Designing a minibinder against a rhodanese domain-containing protein

Our target is a rhodanese domain-containing protein from Pseudomonadota.

The target sequence: MRKTLLVLLILSFVIVNTSRADDLAPESVKGARTISTETAKLFFNKGYLFIDVRGLEDYSVGHIPGAYHLSVRCDFDEQKLSAILNKAQPAVIYCNGSSCLGSSIAIKKAIEWGWTNIFYYREGITDWKQKSYPVFALEP

The starting minibinder, our first parent: MEELKRIKVEILKIFEEIHQKIMEILRKMVLELEARLAADPGNSEARRLLERLRRIKERNKEIFVEQHKRLMKIFRRALRRADQ

Folding the sequences together gives this model.
Amino acid sequence: MRKTLLVLLILSFVIVNTSRADDLAPESVKGARTISTETAKLFFNKGYLFIDVRGLEDYSVGHIPGAYHLSVRCDFDEQKLSAILNKAQPAVIYCNGSSCLGSSIAIKKAIEWGWTNIFYYREGITDWKQKSYPVFALEP
Amino acid sequence: MEELKRIKVEILKIFEEIHQKIMEILRKMVLELEARLAADPGNSEARRLLERLRRIKERNKEIFVEQHKRLMKIFRRALRRADQ
């Protein structure tokens, strides 16, 4: 009885710890520059191209104004990226934030394809909203 | 009511697409001038033109955000009136 409860408590503790260890997006992506929300806002004001790599539903609920939508799962390929972005052109790639792997995956692909001027906005639209920066929605 | 909601979404999509196209053209022009200055740093006319295009690009972004707020106010009022 007590040994069975101890084993269940240890297993649940291990499960919780491994879950938390797997939740965070990488701090950096080789070949890209990681930027803060303050730097992302400066680049937004300067009119840099932003790419939202989340699903269409997330994009429709709220996205950084003027961001192109290229879902990392469905739409992020070399041809579609080339249609909107030259290889040396500066661009900001983002997803939900530090718990979202989509932007780091998309950036790794872009670097492999030869893009040289990609900014990794790791904190993503969650921190953008927390700073009360502009957000567009396409919902009814 | 449902038709007005569909019209709202379609107009917002077109508004953003037009902005994206304008910004694409401006970004390409800025990149071209940056390349000319990298090849000829003493070209004062290219430098002056680049500064103007950068200001136009920043101003266009400001206008885009401002006009979207105005569009949202218009749609909010229209949807409220249709719901009454």

All structures and binding effects here are computed predictions, not experimental measurements.

We begin with Lys5Arg and Lys8Arg, and this mutant is a far poorer predicted binder. In the parent, both lysines lie on the binder's first helix, against the target's Pro140. Arginine keeps their charge, yet the mutant has no reliable placement on the target, and the old contacts do not explain why.

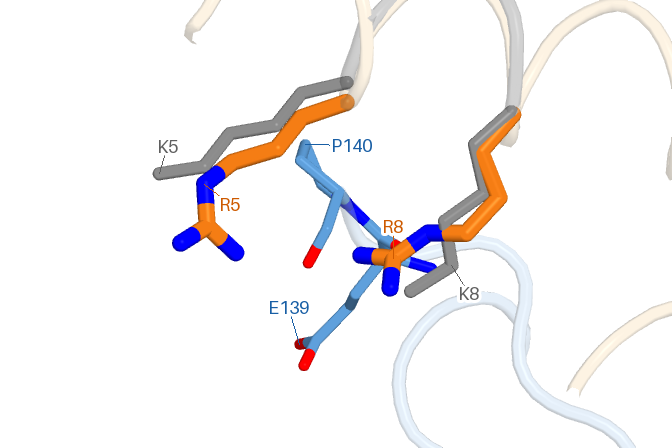
Lys5Arg and Lys8Arg, overlaid on the parent's pose near target Glu139 and Pro140, with old side chains gray, new ones orange and target residues blue. The close-ups each come from a single predicted structure, whose polar contacts are dashed; the text follows the consensus of the predictions, so the two can differ.

Pairing Arg27Lys with Phe64Arg is predicted to be very harmful. Arg27 hydrogen-bonds to the backbone of target Gly47 and touches Leu49, while Phe64, on the second helix, covers target Pro65, Gly66 and Phe136. No convincing complex emerges. A charge on that nonpolar patch is a plausible cause, though either mutation could contribute.

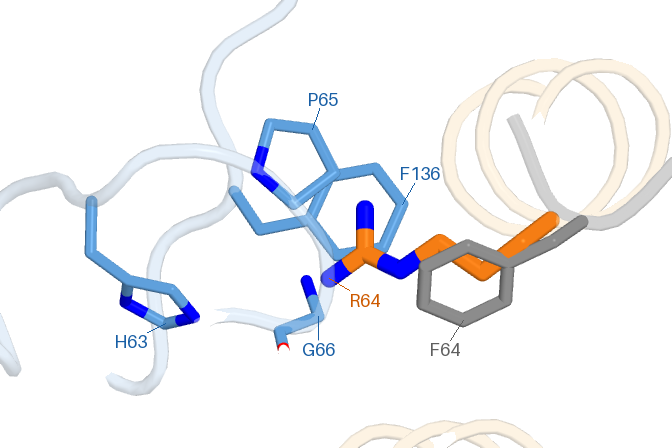
Phe64Arg, overlaid on the parent's pose beside target His63, Pro65, Gly66 and Phe136.

With Lys57Asp, predicted affinity is much lower. The lysine, on the second helix, hydrogen-bonds to the backbone of target Lys46 and rests on Gly47; aspartate only grazes them. Binder Leu12 gains contacts with the target's tail, while Lys5 and Val9 leave it. A carboxylate may sit badly near backbone carbonyls, and aspartate is also a poor helix former.

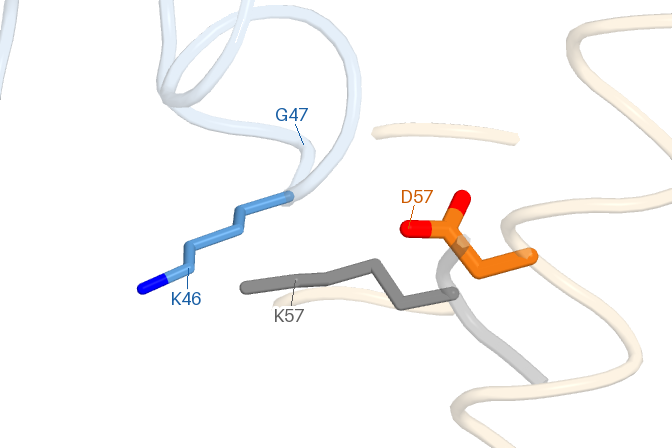
Lys57Asp beside target Lys46 and Gly47.

Next come Glu24Ala and His68Gln, which together greatly reduce predicted binding and leave the pose uncertain. In the parent, Glu24 only brushes target Tyr68 and Ala83, whereas the binder's His68 lies against target Phe136. Losing that ring-to-ring contact may matter, but we cannot separate the two mutations.

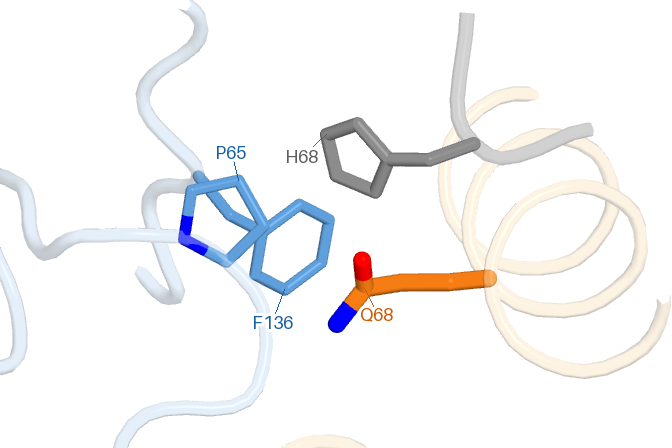
His68Gln beside target Pro65 and Phe136.

The mutant carrying Glu16Tyr and His68Glu is far inferior by the score, with no dependable pose. Glu16, on the first helix, normally hydrogen-bonds to target His63 and the backbone of Gly66. Tyrosine may be too bulky for that site, and glutamate at 68 puts a charge where a ring met target Phe136.

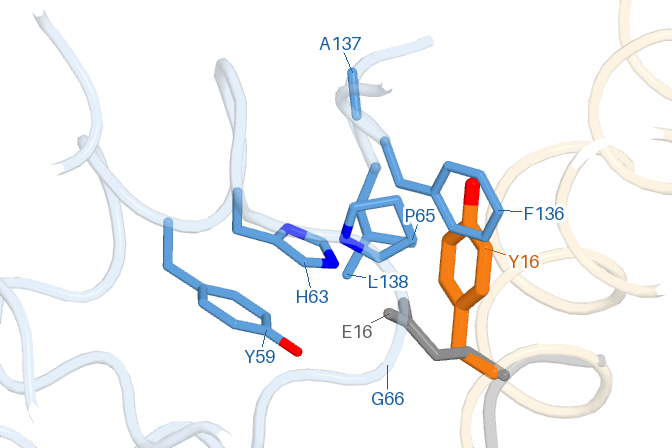
Glu16Tyr, overlaid on the parent's pose near target Tyr59, His63, Gly66 and Phe136.

Now take Glu16Lys alone. Predicted binding is sharply reduced, and the binder finds no settled position. Lysine reverses the charge and cannot accept hydrogen bonds as glutamate does, so we can infer that the site formed by target His63 and Gly66 favors an acceptor.

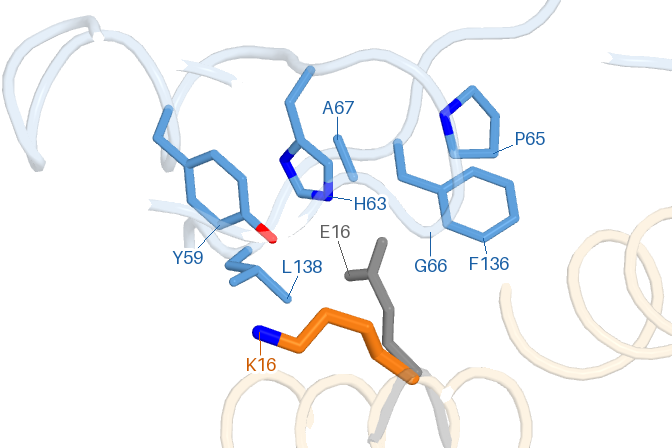
Glu16Lys, overlaid on the parent's pose near target His63, Gly66 and Ala67.

Val9Met with Phe15Ile gives a much poorer predicted binder. On the parent's first helix, Val9 meets target Pro140 and Phe15 just reaches target Phe136. Both replacements remain hydrophobic, and these modest contacts do not account for the mutant's lack of a credible pose.

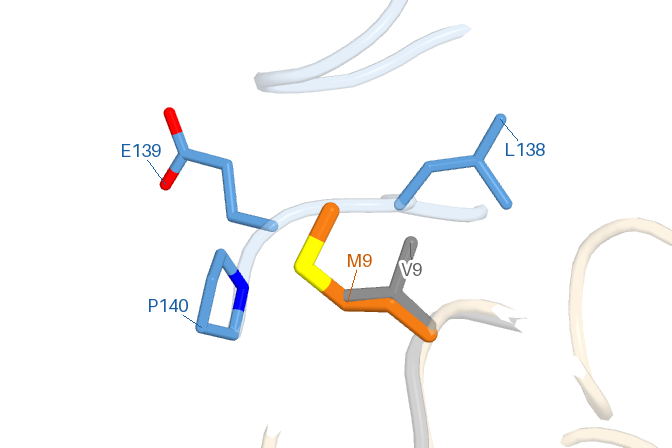
Val9Met, overlaid on the parent's pose beside target Leu138, Glu139 and Pro140.

For Lys5Arg combined with Lys8Val, predicted affinity is far lower. The binder adopts a different pose: both lysines used to touch target Pro140, but Arg5 now meets target Pro90 and Val8 has no lasting partner. Both mutants containing Arg5 fare badly, although neither isolates it.

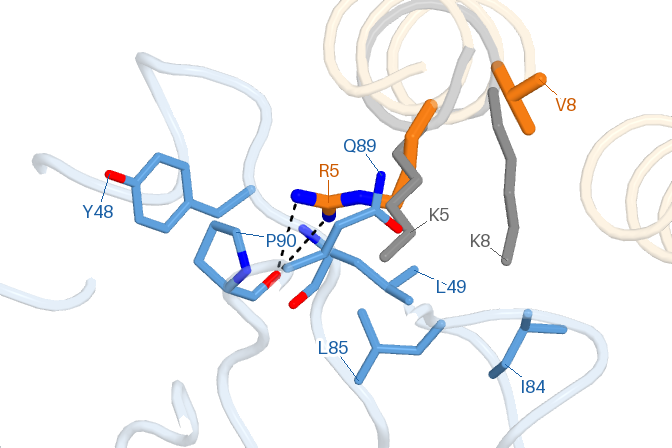
Lys5Arg and Lys8Val, with the parent laid onto the new pose near target Tyr48, Leu49, Gln89 and Pro90.

Leu12Met and Glu58Phe together are predicted to be strongly harmful, and the docking becomes uncertain. The parent's Leu12 skims target Ala137 and Leu138, and its Glu58 lies against target Lys46. Phenylalanine removes a possible charge attraction there, which may be part of the cost.

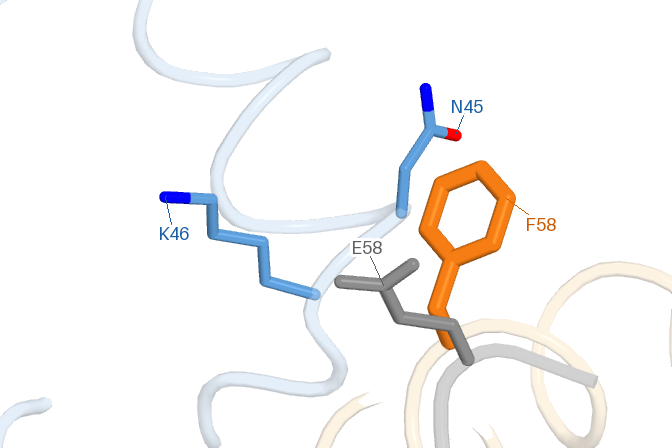
Glu58Phe, overlaid on the parent's pose beside target Asn45 and Lys46.

We return to position 57 with Lys57Ala, and predicted binding is improved. Alanine gives up the hydrogen bond to the backbone of target Lys46 and scarcely reaches that residue, while binder Leu31 gains a contact with target Asn86. So that bond appears dispensable. Unlike aspartate, alanine is neutral and favors a helix, and it may also relieve repulsion between the two lysines. This mutant becomes the parent.

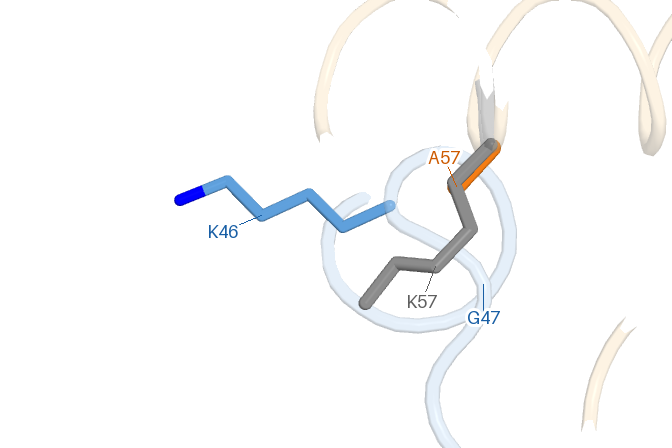
Lys57Ala beside target Lys46 and Gly47.

Adding Arg27His and Lys61Gln leaves predicted binding essentially unchanged. His27 keeps the hydrogen bond to the backbone of target Gly47, and touches Gly47, Tyr48 and Gln89 instead of Leu49. On the second helix, Gln61 moves a backbone hydrogen bond from target Pro65 to Phe44 and also meets Asn45 and Gly47. The mutations could each be harmless or could offset one another, and neither is carried forward from this mutant.

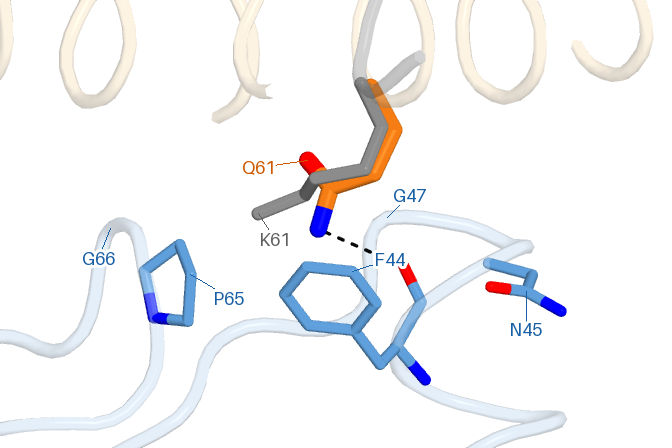
Lys61Gln among target Phe44, Asn45, Gly47, Pro65 and Gly66.

Val65Arg makes the binder far inferior by the score. The valine, on the second helix, nestles against target Phe44 and Pro134; with arginine, no trustworthy complex is found. A long, charged side chain probably cannot fit this compact hydrophobic contact.

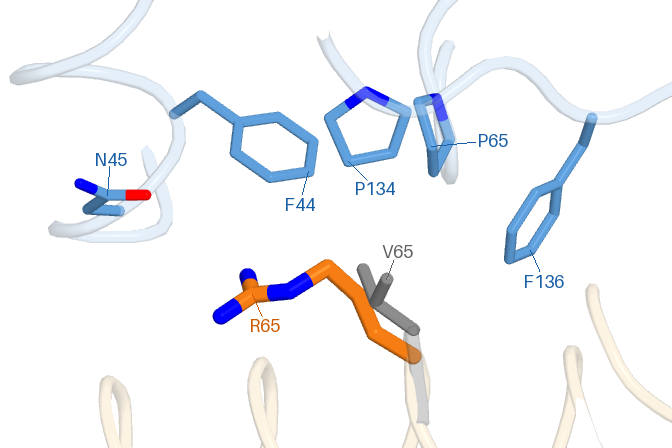
Val65Arg, overlaid on the parent's pose near target Phe44, Pro134 and Phe136.

With Glu16Val, predicted affinity is lower. Valine touches target His63, Phe136 and Leu138 but forms neither of glutamate's hydrogen bonds, and binder Leu12 takes over contacts with the target's tail from Lys5, Lys8 and Val9. In line with the other mutations at 16, nonpolar contact seems unable to replace the carboxylate.

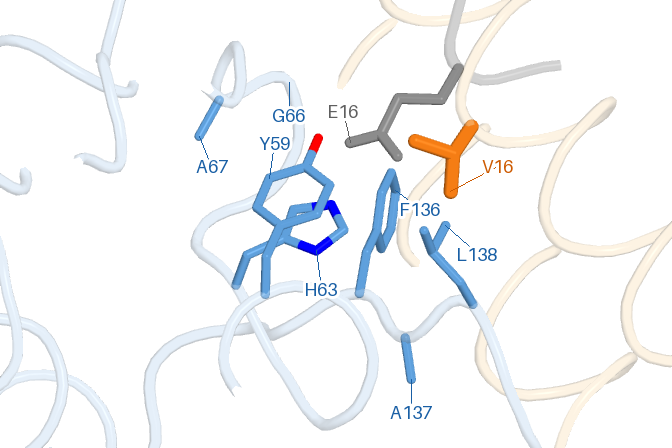
Glu16Val near target His63, Gly66, Phe136 and Leu138.

Lys13Ala is predicted to be harmful. This lysine on the first helix leans on target Leu138, which alanine hardly reaches. The likely lesson is that the hydrocarbon stem of a lysine can provide useful hydrophobic packing.

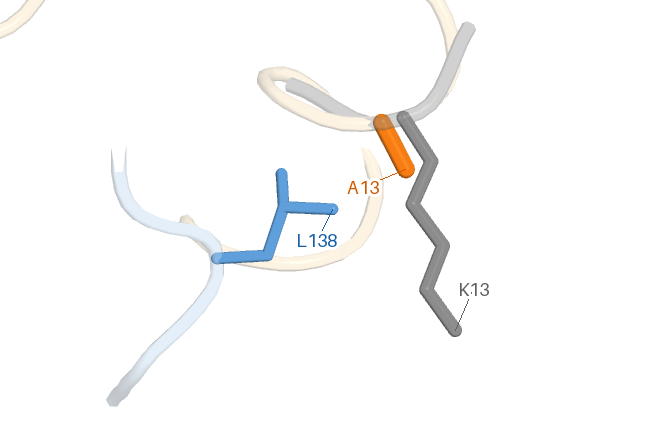
Lys13Ala beside target Leu138.

Combining Lys5Leu with His68Asp reduces predicted binding severely and leaves no well-defined pose. The mutations alter the contacts with target Pro140 and Phe136, respectively. Aspartate is an unlikely partner for an aromatic ring, and every mutant lacking His68 has done badly, but always with a second mutation present.

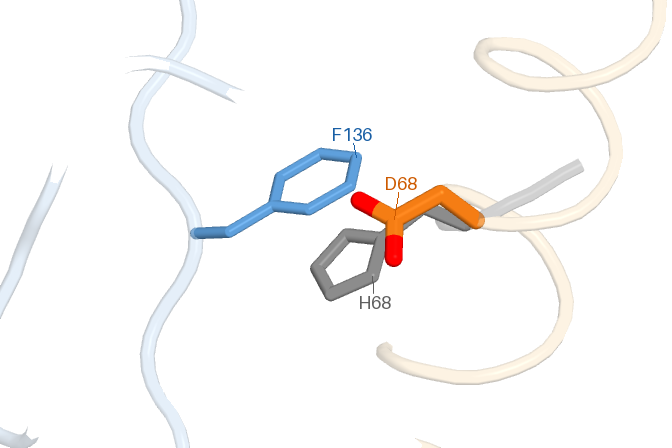
His68Asp, overlaid on the parent's pose beside target Phe136.

The Leu12Ile and Arg27Tyr mutant is a poorer predicted binder. Ile12, like leucine, only skims target Ala137 and Leu138. Tyr27 touches target Gly47, Tyr48 and Gln89 much as histidine did, but its backbone hydrogen bond goes to Lys46 rather than Gly47. That switch may be costly, or isoleucine's branching may suit the helix less well.

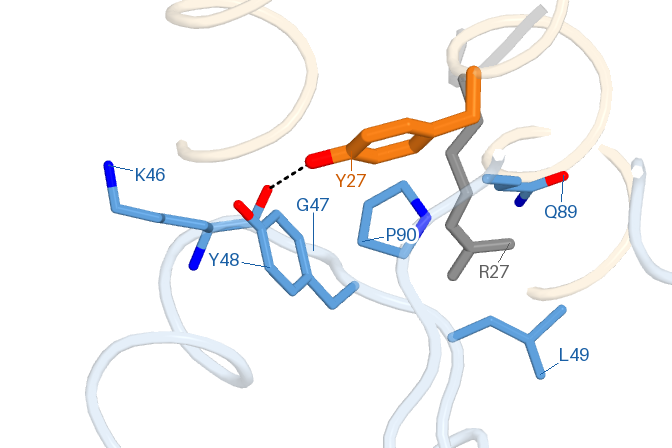
Arg27Tyr near target Lys46, Gly47, Tyr48, Leu49 and Gln89.

With Leu31Phe and Lys61Gln, predicted affinity is higher. On the first helix, Phe31 keeps leucine's contacts with target Asn86 and Gln89 and adds Ala88. Gln61 again hydrogen-bonds to the backbone of target Phe44 in place of Pro65. Binder Leu12, Phe15 and Glu16 now close in on target Phe136, while Lys5, Lys8 and Val9 lose contacts with the tail. The larger ring may cover its loop better, but neither mutation is tested alone, so the credit belongs to the pair. Both are kept.

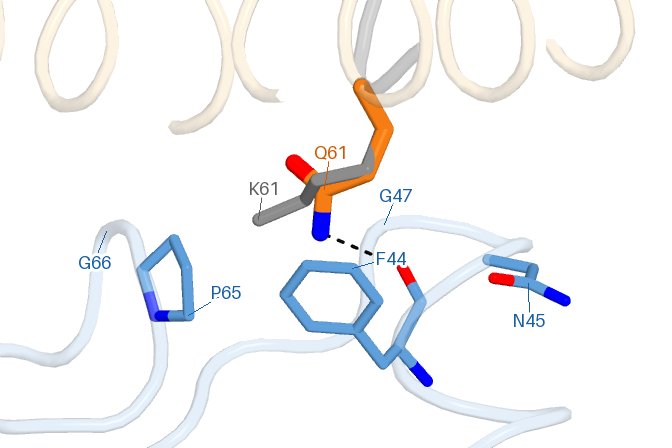
Lys61Gln near target Phe44, Asn45, Gly47, Pro65 and Gly66.

That mutant is the best design overall. It carries Leu31Phe, Lys57Ala and Lys61Gln, and is a far better predicted binder than the start, with a confidently modelled interface.

Its sequence: MEELKRIKVEILKIFEEIHQKIMEILRKMVFELEARLAADPGNSEARRLLERLRRIAERNQEIFVEQHKRLMKIFRRALRRADQ

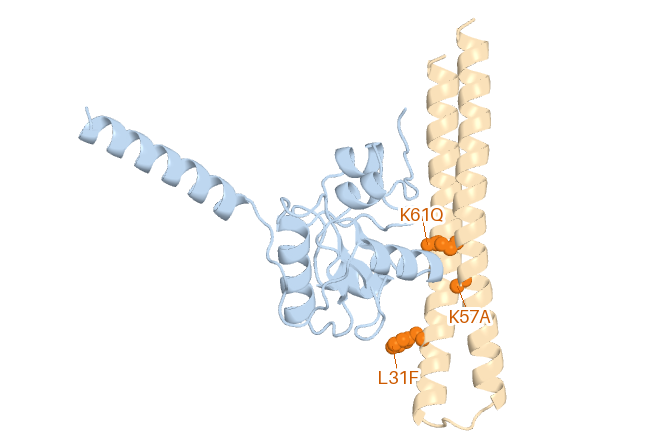
The final complex, with the target pale blue, the binder pale orange and side chains that differ from the start as orange spheres.

So what does this target want? The predictions favor a binder that pairs with its exposed backbone. Glutamate at binder position 16 is the clearest preference, bonding to target His63 and Gly66. Gln20, never mutated here, bonds to the backbone of target Gly66 and Ala67, and Glu24 reaches target Tyr68. At 27, a donor to the backbone of target Gly47 seems suitable, with arginine retained and histidine tolerated alongside Gln61.

Around those bonds, the predictions favor nonpolar packing. Binder Leu12, Phe15, Phe64 and His68 surround target Phe136, compact Val65 meets target Phe44 and Pro134, and long Lys13 reaches target Leu138. They also favor small, neutral alanine at 57, and phenylalanine at 31 together with glutamine at 61.

By the same predictions, avoid lysine or valine at 16, aspartate at 57, arginine at 65 and trimming Lys13 to alanine. Charged replacements at 64 and 68 also look risky, although that evidence comes only from double mutants.